# Mutating a minibinder against a LAGLIDADG homing endonuclease

The surface this binder covers is mostly helical, with two short loop stretches, and mixes hydrophobic side chains with polar and charged ones. It belongs to a LAGLIDADG homing endonuclease domain-containing protein from Candidatus Shapirobacteria.

Target sequence: MRIEIDQSGKVEDTNRKTVVALTNSKKFTVLINTREKRKLQEKFRLIGQPKIFVYYVFATLLYLVIKYSGNLKNKIYIDIEYTGQTKIIEKILFDLVGEKLLIEWIKVGKQSKSHDLGYKVFVGKLKADKVIDAKFIENLINKKTGGYLNSRLKLENRYSAPVIKRSVTNLKKKSRI

Starting binder, with 73 residues in four helices: SEEEEIRVLAGFFRGFIFLKDLGLTTEEIFDFFFSLADQNPGDPDYKMVLSTPEKRERFKEIMREAYEQYLAQ

Structure prediction before any mutation:
């Protein structure tokens, strides 16, 4: 039985919860609700990159369900949701896991076991095995980056804009002949 | 305006620092931002600084210079 993962409720849709479901010989589901997604989106907006929030959250949810699969050597089939962004999702995921994984991105049909499981949790017919909040993800980020979300408030526009202004000025000087 | 462009570039620079802290290479970060620009051609921030190859080369030069300044602090 192949390891298969599907998402219900897109991460970027902050009006809906997100569920990630893993199926093989084991079943495991992780959920993050709308309020917690909005907290994270706002944090990434404050650092000037609101779109990164989507891929970091999705990679974290993948990490949690994969950790419970117990076998990191087998190929993992993941429903392709974020075409064009699989490289950054894999980079974040492999860093969280601590090793490379064998991943194949596929289209998972609505009749798949992973879709059925995830959808039942999404509509409230089943309880998620794990519910995470924004603090959990913030703590992962701060652990990996030496406190980035706490200390990077210094990098708000007031601090980063002068560095950029100098860089732009220096570039203008170099382009003059 | 130049002030608006600096504010937009500063936002990308904060993202650049974040992704460097996560262990991405400079090239991987540029690939990511350029991919987002390709997927979001109507976004005014991406349009302002990343919509053409010339803007992308200028963006790379600005980010490299800014990151050198950041590391020297």
């Amino acid at each position: 039985m192949r390891i298969e993962i599907d998402q219900s409720g897109k991460v970027e849709d902050t009006n809906r919860k997100t569920v990630v479901a893993l199926t093989n010989s084991k079943k495991f589901t992780v959920l993050i609700n709308t309020r917690e997604k909005r907290k994270l989106q706002e944090k990434f907006r404050l650092i000037g990159q609101p779109k990164i929030f989507v891929y970091y959250v999705f990679a974290t949810l993948l990490y949690l369900v994969i950790k419970y699969s117990g076998n990191l050597k087998n190929k993992i089939y993941i429903d392709i949701e974020y075409t064009g962004q699989t490289k950054i999702i894999e980079k974040i995921l492999f860093d969280l896991v601590g090793e490379k994984l064998l991943i194949e991105w596929i289209k998972v049909g609505k009749q798949s076991k992973s879709h059925d499981l995830g959808y039942k949790v999404f509509v409230g017919k089943l309880k998620a095995d794990k519910v995470i909040d924004a603090k959990f993800i913030e703590n992962l980020i701060n652990k990996k980056t030496g406190g980035y979300l706490n200390s990077r408030l210094k990098l708000e526009n007031r601090y980063s804009a002068p560095v950029i202004k100098r860089s732009v000025t220096n570039l203008k000087k170099k382009s003059r002949i | 305006s130049e002030e608006e462009e600096i504010r937009v570039l500063a936002g990308f620079f904060r993202g650049f620092i974040f992704l460097k802290d996560l262990g991405l290479t400079t090239e991987e970060i540029f690939d990511f931002f350029f991919s987002l620009a390709d997927q979001n051609p109507g976004d005014p921030d991406y349009k302002m600084v990343l919509s053409t190859p010339e803007k992308r080369e200028r963006f790379k030069e600005i980010m490299r210079e800014a990151y050198e300044q950041y590391l020297a602090q």

All structures and binding changes here are computed, reflecting how a prediction model rates each mutant's interface, and none is measured. Each mutant is built from and compared with the reference, the best design so far. Mutations are always in the binder.

## Leucine 19 to methionine

Leu19, in helix 1, rests against the target's Ile52. What does a more flexible side chain do here?

It is expected to make little difference, so the reference stands. Met19 touches the same isoleucine, apparently doing the same hydrophobic job.

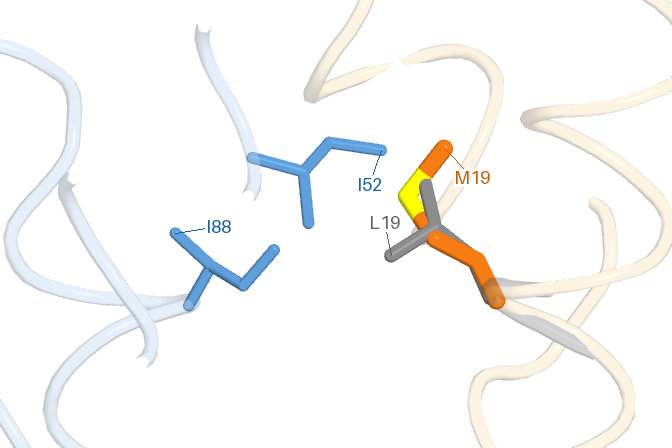
Leucine 19 to methionine near Ile52 and Ile88, with the old side chain gray, the new one orange and target residues blue. Throughout, dashed lines are the polar contacts of just the one model drawn; a bond that most other predictions lack is treated as absent in the text.

## Glutamate 61 to lysine

Glu61, in helix 4, lies against the target's Leu171. Does reversing its charge matter?

No real change is expected, and glutamate stays. Lys61 also meets Leu171, suggesting that this contact uses the carbon stem both side chains share.

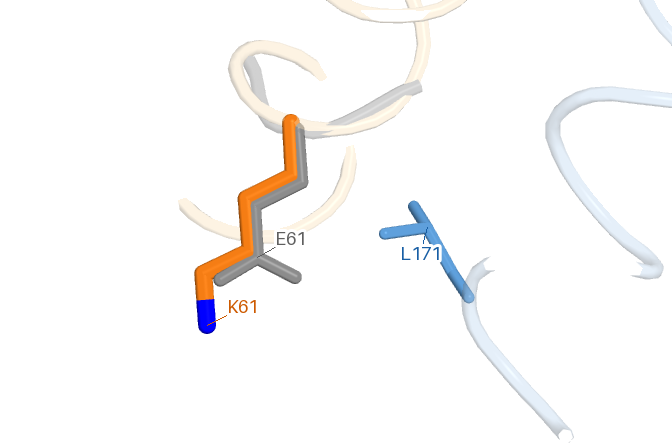
Glutamate 61 to lysine, beside target Leu171.

## Leucine 22 to lysine

Leu22, at the end of helix 1, contacts the target's Tyr56 and Thr145. How does a positive charge fare there?

The mutation is expected to hurt and is dropped. Lys22 keeps both contacts and adds a salt bridge to the target's Asp95, but the binder's Phe18 and Asp21 lose contact with Ile141 and Thr145, respectively. The bridge probably cannot repay the disturbed packing and the cost of partly burying a charge.

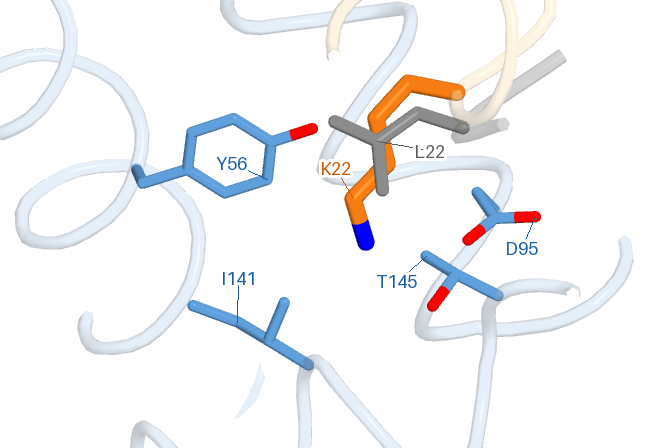
Leucine 22 to lysine, with target Tyr56, Asp95, Ile141 and Thr145.

## Leucine 22 to glutamate

What about a negative charge in place of the same leucine, against Tyr56 and Thr145?

This too is expected to hurt, and leucine remains. Glu22 hydrogen-bonds to Tyr56 but loses Thr145. Since both charges do worse despite new polar bonds, the site seems to prefer a nonpolar side chain.

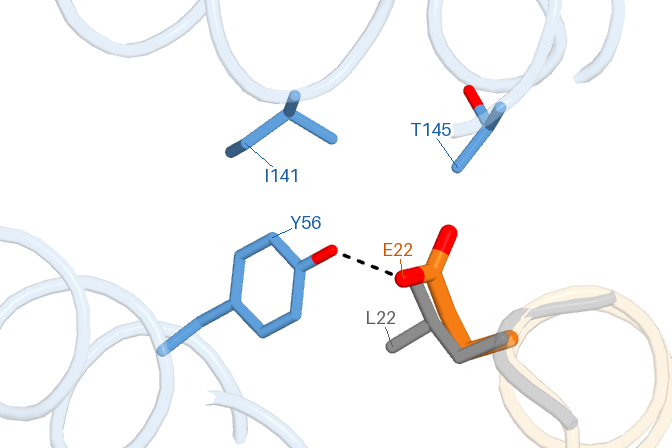
Leucine 22 to glutamate, with target Tyr56, Ile141 and Thr145.

## Tyrosine 46 to glutamate

Tyr46, in helix 3, leans on the target's Lys51. What comes of trading the ring for an acid?

Predicted binding is about the same, so tyrosine stays. Glu46 forms a salt bridge with Lys51, perhaps worth only as much as the ring contact it replaces.

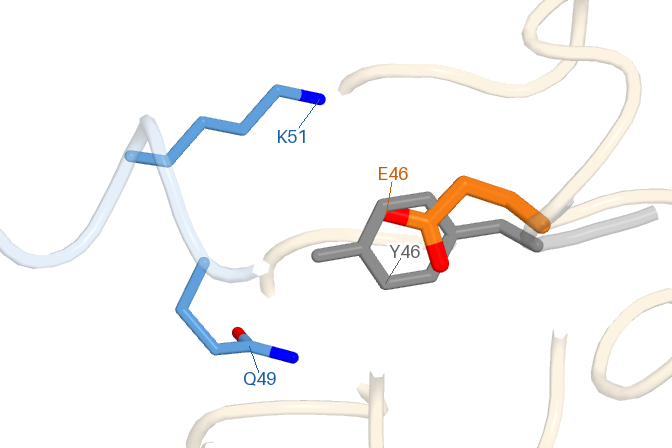
Tyrosine 46 to glutamate, near target Gln49 and Lys51.

## Serine 35 to threonine

Ser35, in helix 2, hydrogen-bonds to the target's Gln85 and the backbone of Gly84. What does an added methyl group do?

It is expected to help, and this mutant becomes the reference. Thr35 nestles against both loop residues without those hydrogen bonds. A close fit may be worth more here than bonds that water could also supply.

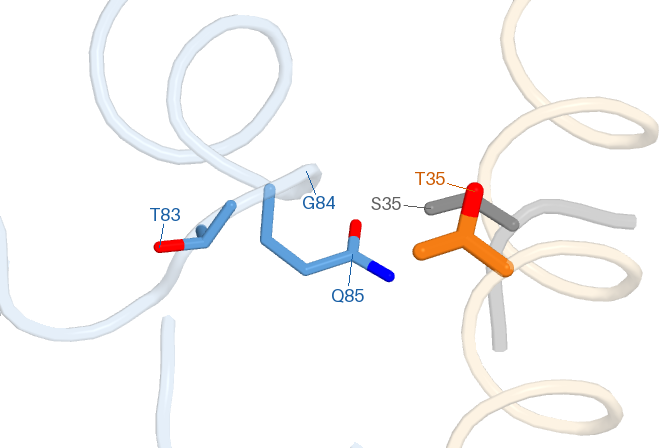
Serine 35 to threonine, beside target Thr83, Gly84 and Gln85.

## Leucine 22 to isoleucine

Does the shape of Leu22 matter to its contact with the target's Tyr56 and Thr145?

The swap is expected to be neutral and is not kept. Ile22 holds Tyr56 and exchanges Thr145 for the target's Ile92, supporting the idea that nonpolar character counts more than exact shape.

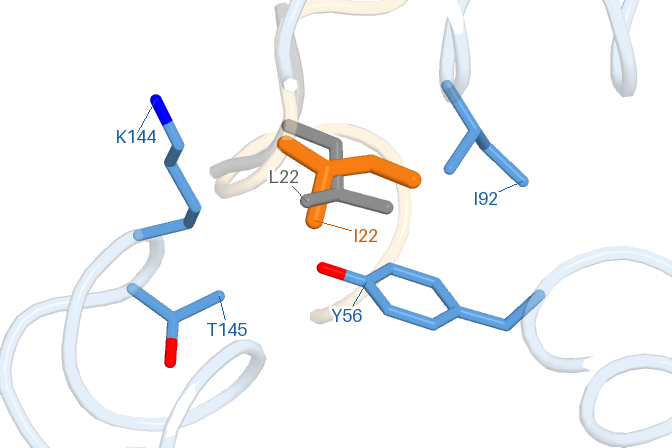
Leucine 22 to isoleucine, with target Tyr56, Ile92, Lys144 and Thr145.

## Glycine 11 to serine, isoleucine 17 to leucine, threonine 35 to serine, leucine 36 to methionine

In helix 1, Gly11 makes a backbone hydrogen bond to the target's Gln49, and Ile17 grazes Leu155. In helix 2, Thr35 meets the target's Gly84 and Gln85, and Leu36 meets Lys51 and Tyr55. How do these four mutations add up?

Together they are expected to hurt, and none is kept. Ser11 loses the Gln49 bond, and the binder's Arg14 loses its bond to the Ile47 backbone. Ser35 regains its hydrogen bonds and Met36 adds Gln85. Undoing the threonine plausibly contributes, but the effects cannot be separated.

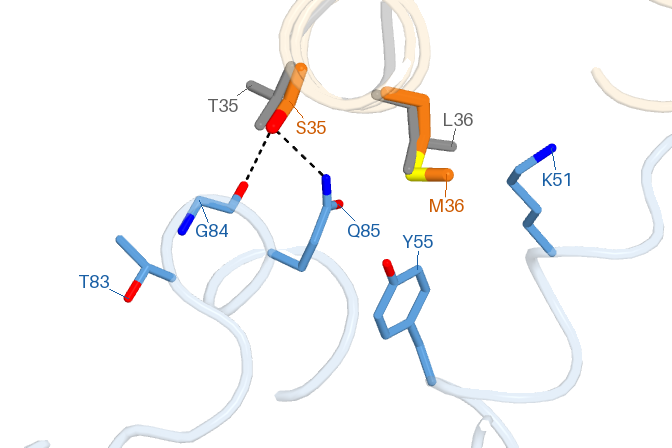
Leucine 36 to methionine and threonine 35 to serine, with target Lys51, Tyr55, Thr83, Gly84 and Gln85.

## Leucine 19 to tryptophan

Leu19 touches the target's Ile52. What happens with a much larger side chain?

Tryptophan is expected to help, giving a new reference. Trp19 spans the target's Ile52, Ile88 and Ile92. Its broad ring likely covers hydrophobic surface that leucine and methionine leave open.

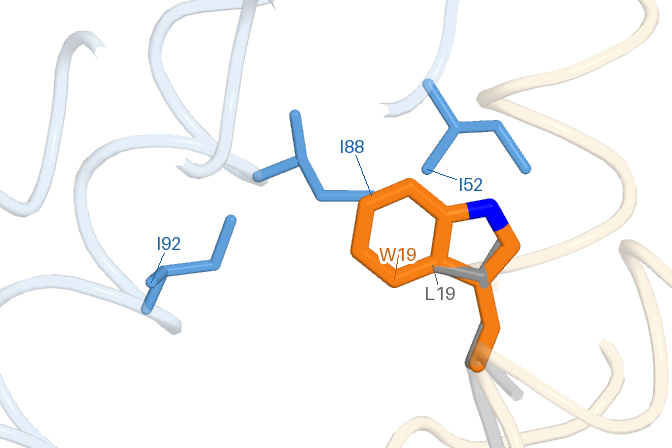
Leucine 19 to tryptophan, with target Ile52, Ile88 and Ile92.

## Methionine 63 to tyrosine

Met63, in helix 4, only brushes the target's Ile164. How does an aromatic ring do in its place?

It is expected to hurt badly, so methionine stays. Tyr63 does reach Ile164, but the binder's Phe18 loses Ile52 and its Thr35 loses Gly84. These distant changes suggest that the ring shifts the binder's helices, although the contacts alone do not explain so large a drop.

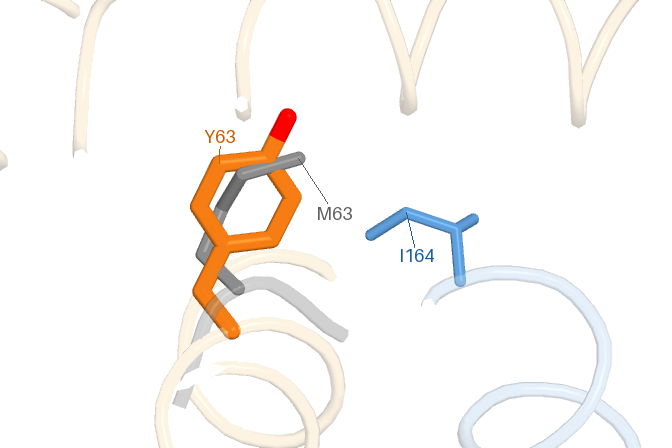
Methionine 63 to tyrosine, beside target Ile164.

## Isoleucine 6 to methionine, phenylalanine 12 to valine, methionine 63 to isoleucine, alanine 66 to leucine

Ile6, in helix 1, contacts the target's Ala161, Ile164, Lys165 and Val168. The others make glancing contacts: Phe12 with Gln49, Met63 with Ile164, and Ala66 with Val163, Ile164 and Ser167. What follows from reshaping all four?

The set is expected to hurt severely and is discarded. The model cannot place this binder with confidence, so there are no new contacts to read. Disrupted packing within the binder is one possible cause.

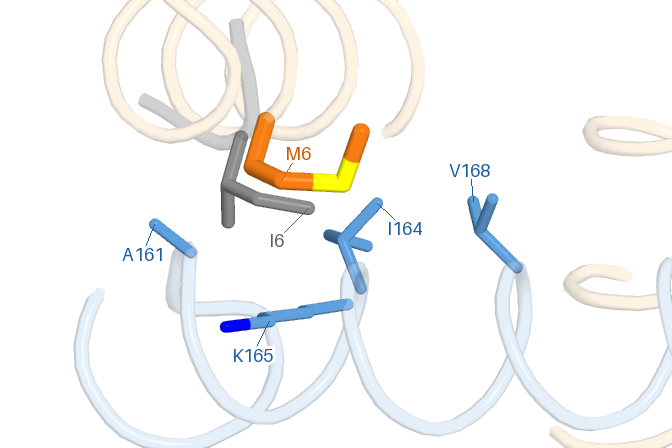
Isoleucine 6 to methionine, with target Ala161, Ile164, Lys165 and Val168.

## Phenylalanine 32 to methionine

Phe32, in helix 2, sits among the target's Ile52, Tyr55, Gln85 and Ile88. How does a flexible chain compare with the ring?

Methionine is expected to hurt, and the reference is unchanged. Met32 retains only Ile88, and the binder's Gly11 and Arg14 lose hydrogen bonds to Gln49 and Ile47. The ring's breadth probably lets it bridge several neighbors at once.

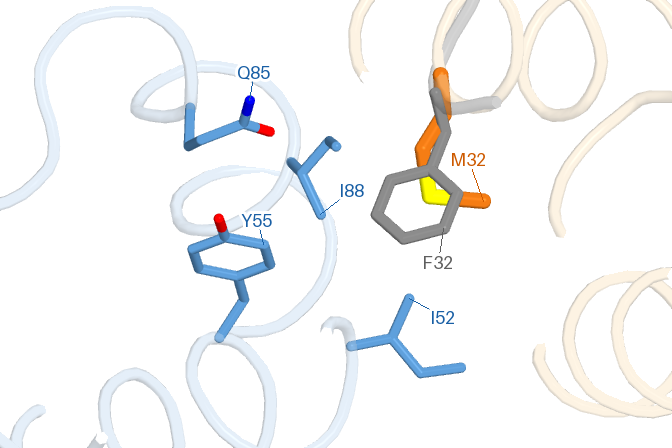
Phenylalanine 32 to methionine, with target Ile52, Tyr55, Gln85 and Ile88.

## Alanine 10 to valine, tryptophan 19 to leucine, aspartate 21 to lysine, leucine 24 to methionine

Ala10 touches the target's Ser160 and Ala161, and Trp19 its three isoleucines. Asp21 meets Thr145 and forms a salt bridge with Lys154, while Leu24, in a loop, contacts Ile88. What is the net effect?

Binding is expected to stay about level, and the set is not adopted. Leu19 keeps only Ile52, but Val10 adds Ile164, Met24 adds Lys91, and Lys21 trades the salt bridge for Tyr148. These gains may offset the missing tryptophan.

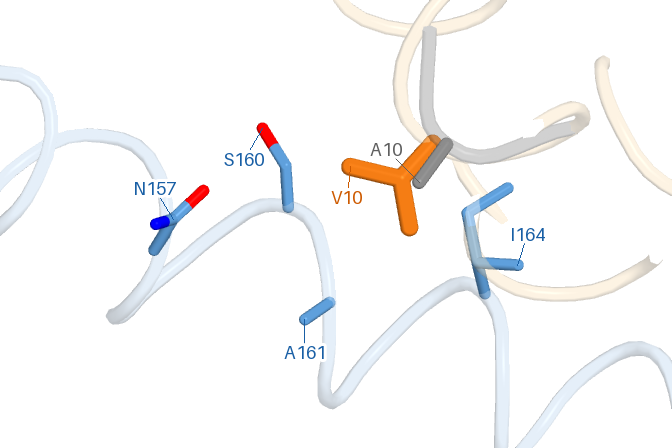
Alanine 10 to valine, with target Asn157, Ser160, Ala161 and Ile164.

## Arginine 14 to lysine, isoleucine 17 to arginine, leucine 22 to isoleucine, glutamate 61 to lysine

Arg14, in helix 1, hydrogen-bonds to the target's Asn157, Ser160 and Ile47 backbone, and through its own backbone to Tyr148. Ile17 contacts Tyr148 and Lys154, Leu22 contacts Tyr56, Lys144 and Thr145, and Glu61 contacts Leu171. How does this combination fare?

It is expected to hurt greatly and is set aside. Of those hydrogen bonds, Lys14 keeps only the one to Tyr148. Arg17 leaves its former partners to bond with the target's Glu156 and Ser160. The mutations at 22 and 61 were each neutral in earlier references, so suspicion falls on 14 and 17.

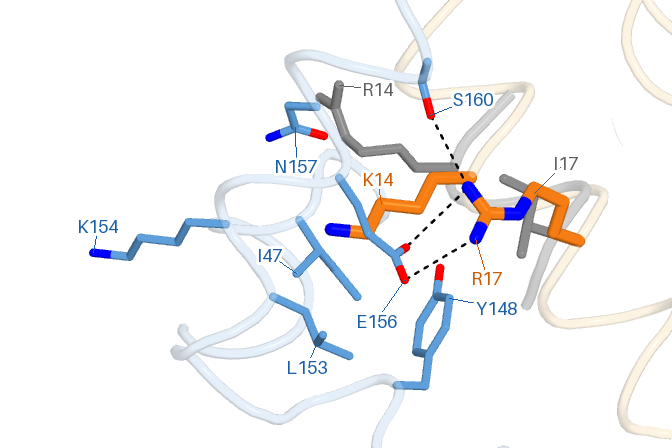
Arginine 14 to lysine and isoleucine 17 to arginine, with target residues including Ile47, Tyr148, Glu156, Asn157 and Ser160.

## Isoleucine 6 to phenylalanine, aspartate 21 to lysine, phenylalanine 34 to isoleucine, glutamate 65 to aspartate

Ile6 touches the target's Ala161, Ile164, Lys165 and Val168, and Asp21 its Thr145 and Lys154. Phe34, in helix 2, has no lasting target contact. Glu65, in helix 4, meets Ser167, hydrogen-bonds to Asn170 and pairs with Lys174. What do these mutations do together?

They are expected to help, and all four enter the reference. Phe6 keeps Lys165 and Val168, Lys21 lies along Thr145 and Tyr148, and Asp65 hydrogen-bonds to Ser167 and Asn170. Ile34 stays off the target, while the binder's Phe18 gains Leu149. Two salt bridges disappear, so better seating may explain the gain, but no single mutation can be credited.

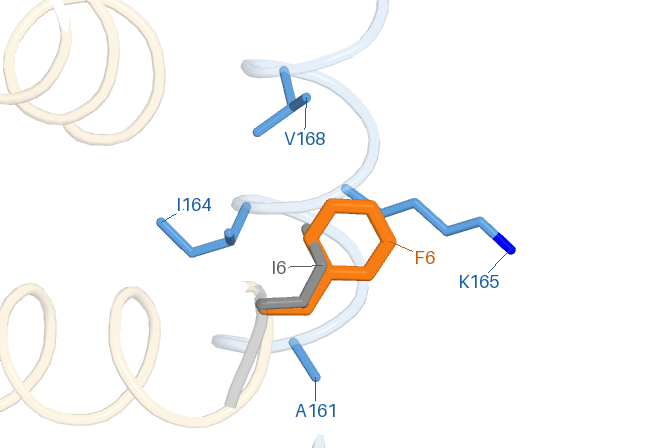
Isoleucine 6 to phenylalanine, with target Ala161, Ile164, Lys165 and Val168.

## Leucine 9 to alanine, arginine 14 to isoleucine, phenylalanine 33 to tyrosine, aspartate 43 to asparagine

Leu9 contacts the target's Ile164, and Arg14 hydrogen-bonds to Ile47, Tyr148 and Asn157. Phe33 rests on Gln49, and Asp43, in a loop, forms a salt bridge with Lys51. What results from changing all four?

The mutant is expected to hurt binding sharply and is not kept. Ala9 still touches Ile164, but Ile14 cannot make side-chain hydrogen bonds, Tyr33 scarcely reaches Gln49, and Asn43 loses the bridge. Both mutants lacking Arg14 fall steeply, which implicates it without isolating it.

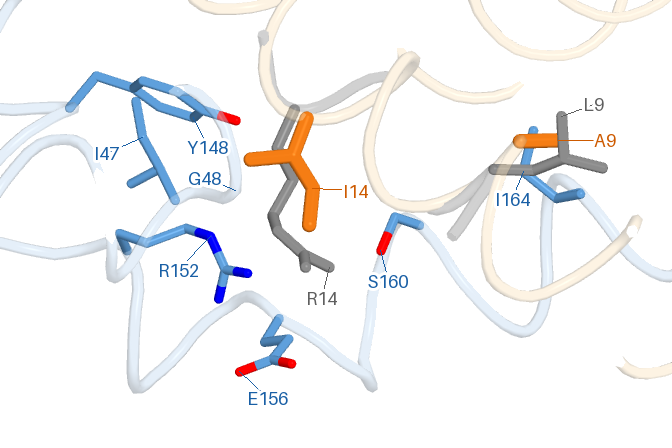
Arginine 14 to isoleucine and leucine 9 to alanine, with target residues including Ile47, Tyr148, Ser160 and Ile164.

## Phenylalanine 13 to leucine

Phe13, in helix 1, lies against the target's Ser160 and Ile164. Does the ring matter here?

Little change is expected, and phenylalanine stays. Leu13 keeps both contacts and adds Val163, so an aliphatic side chain appears to serve equally well.

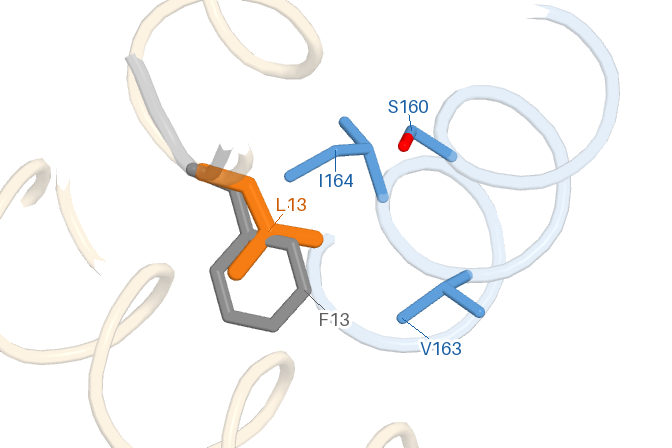
Phenylalanine 13 to leucine, with target Ser160, Val163 and Ile164.

## Alanine 10 to glycine

Ala10 touches the target's Ser160. What does removing its methyl group do?

The mutation is expected to neither help nor hurt, so alanine remains. Gly10 only skims Ser160 and Ile164, suggesting that the methyl contact contributes little.

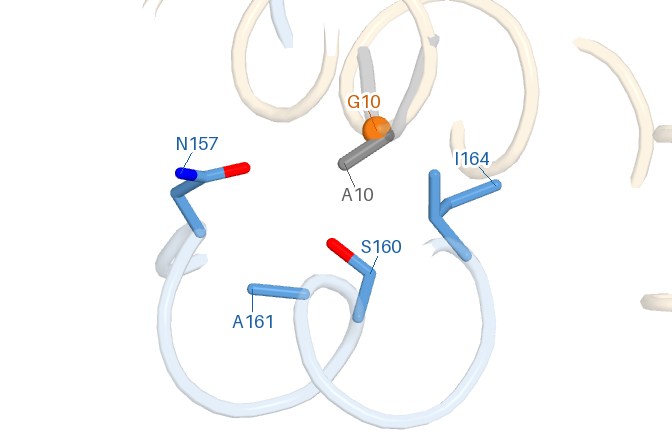
Alanine 10 to glycine, with target Asn157, Ser160, Ala161 and Ile164.

## What this target wants from a binder

The best design carries Phe6, Trp19, Lys21, Ile34, Thr35 and Asp65. It is predicted to bind far better than the start, with a confidently modelled interface.

Final binder: SEEEEFRVLAGFFRGFIFWKKLGLTTEEIFDFFITLADQNPGDPDYKMVLSTPEKRERFKEIMRDAYEQYLAQ

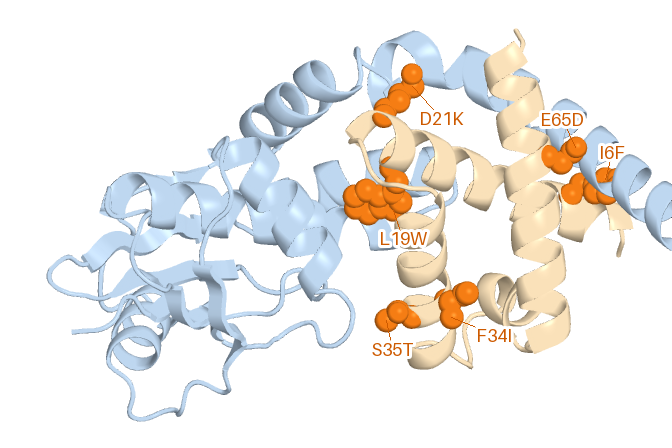
The final complex, with the target pale blue, the binder pale orange and side chains that differ from the start as orange spheres.

The predictions favor broad aromatic coverage around the target's Ile52, Ile88 and Ile92, supplied by the binder's Trp19 and Phe32. Beside them, the binder's Phe18, never mutated, reaches from Phe44 to Leu149 on the target. Position 22 does best with leucine or isoleucine, and position 35 prefers threonine against the target's Gly84 and Gln85. Arg14 seems worth keeping for its hydrogen bonds, though it was only changed alongside other residues. Positions 10, 13, 46 and 61 tolerate the single mutations tried.

The predictions argue against a charge at 22, methionine at 32 and tyrosine at 63. They also give no reason to chase salt bridges, since new ones at 22 and 46 bring no expected gain in binding.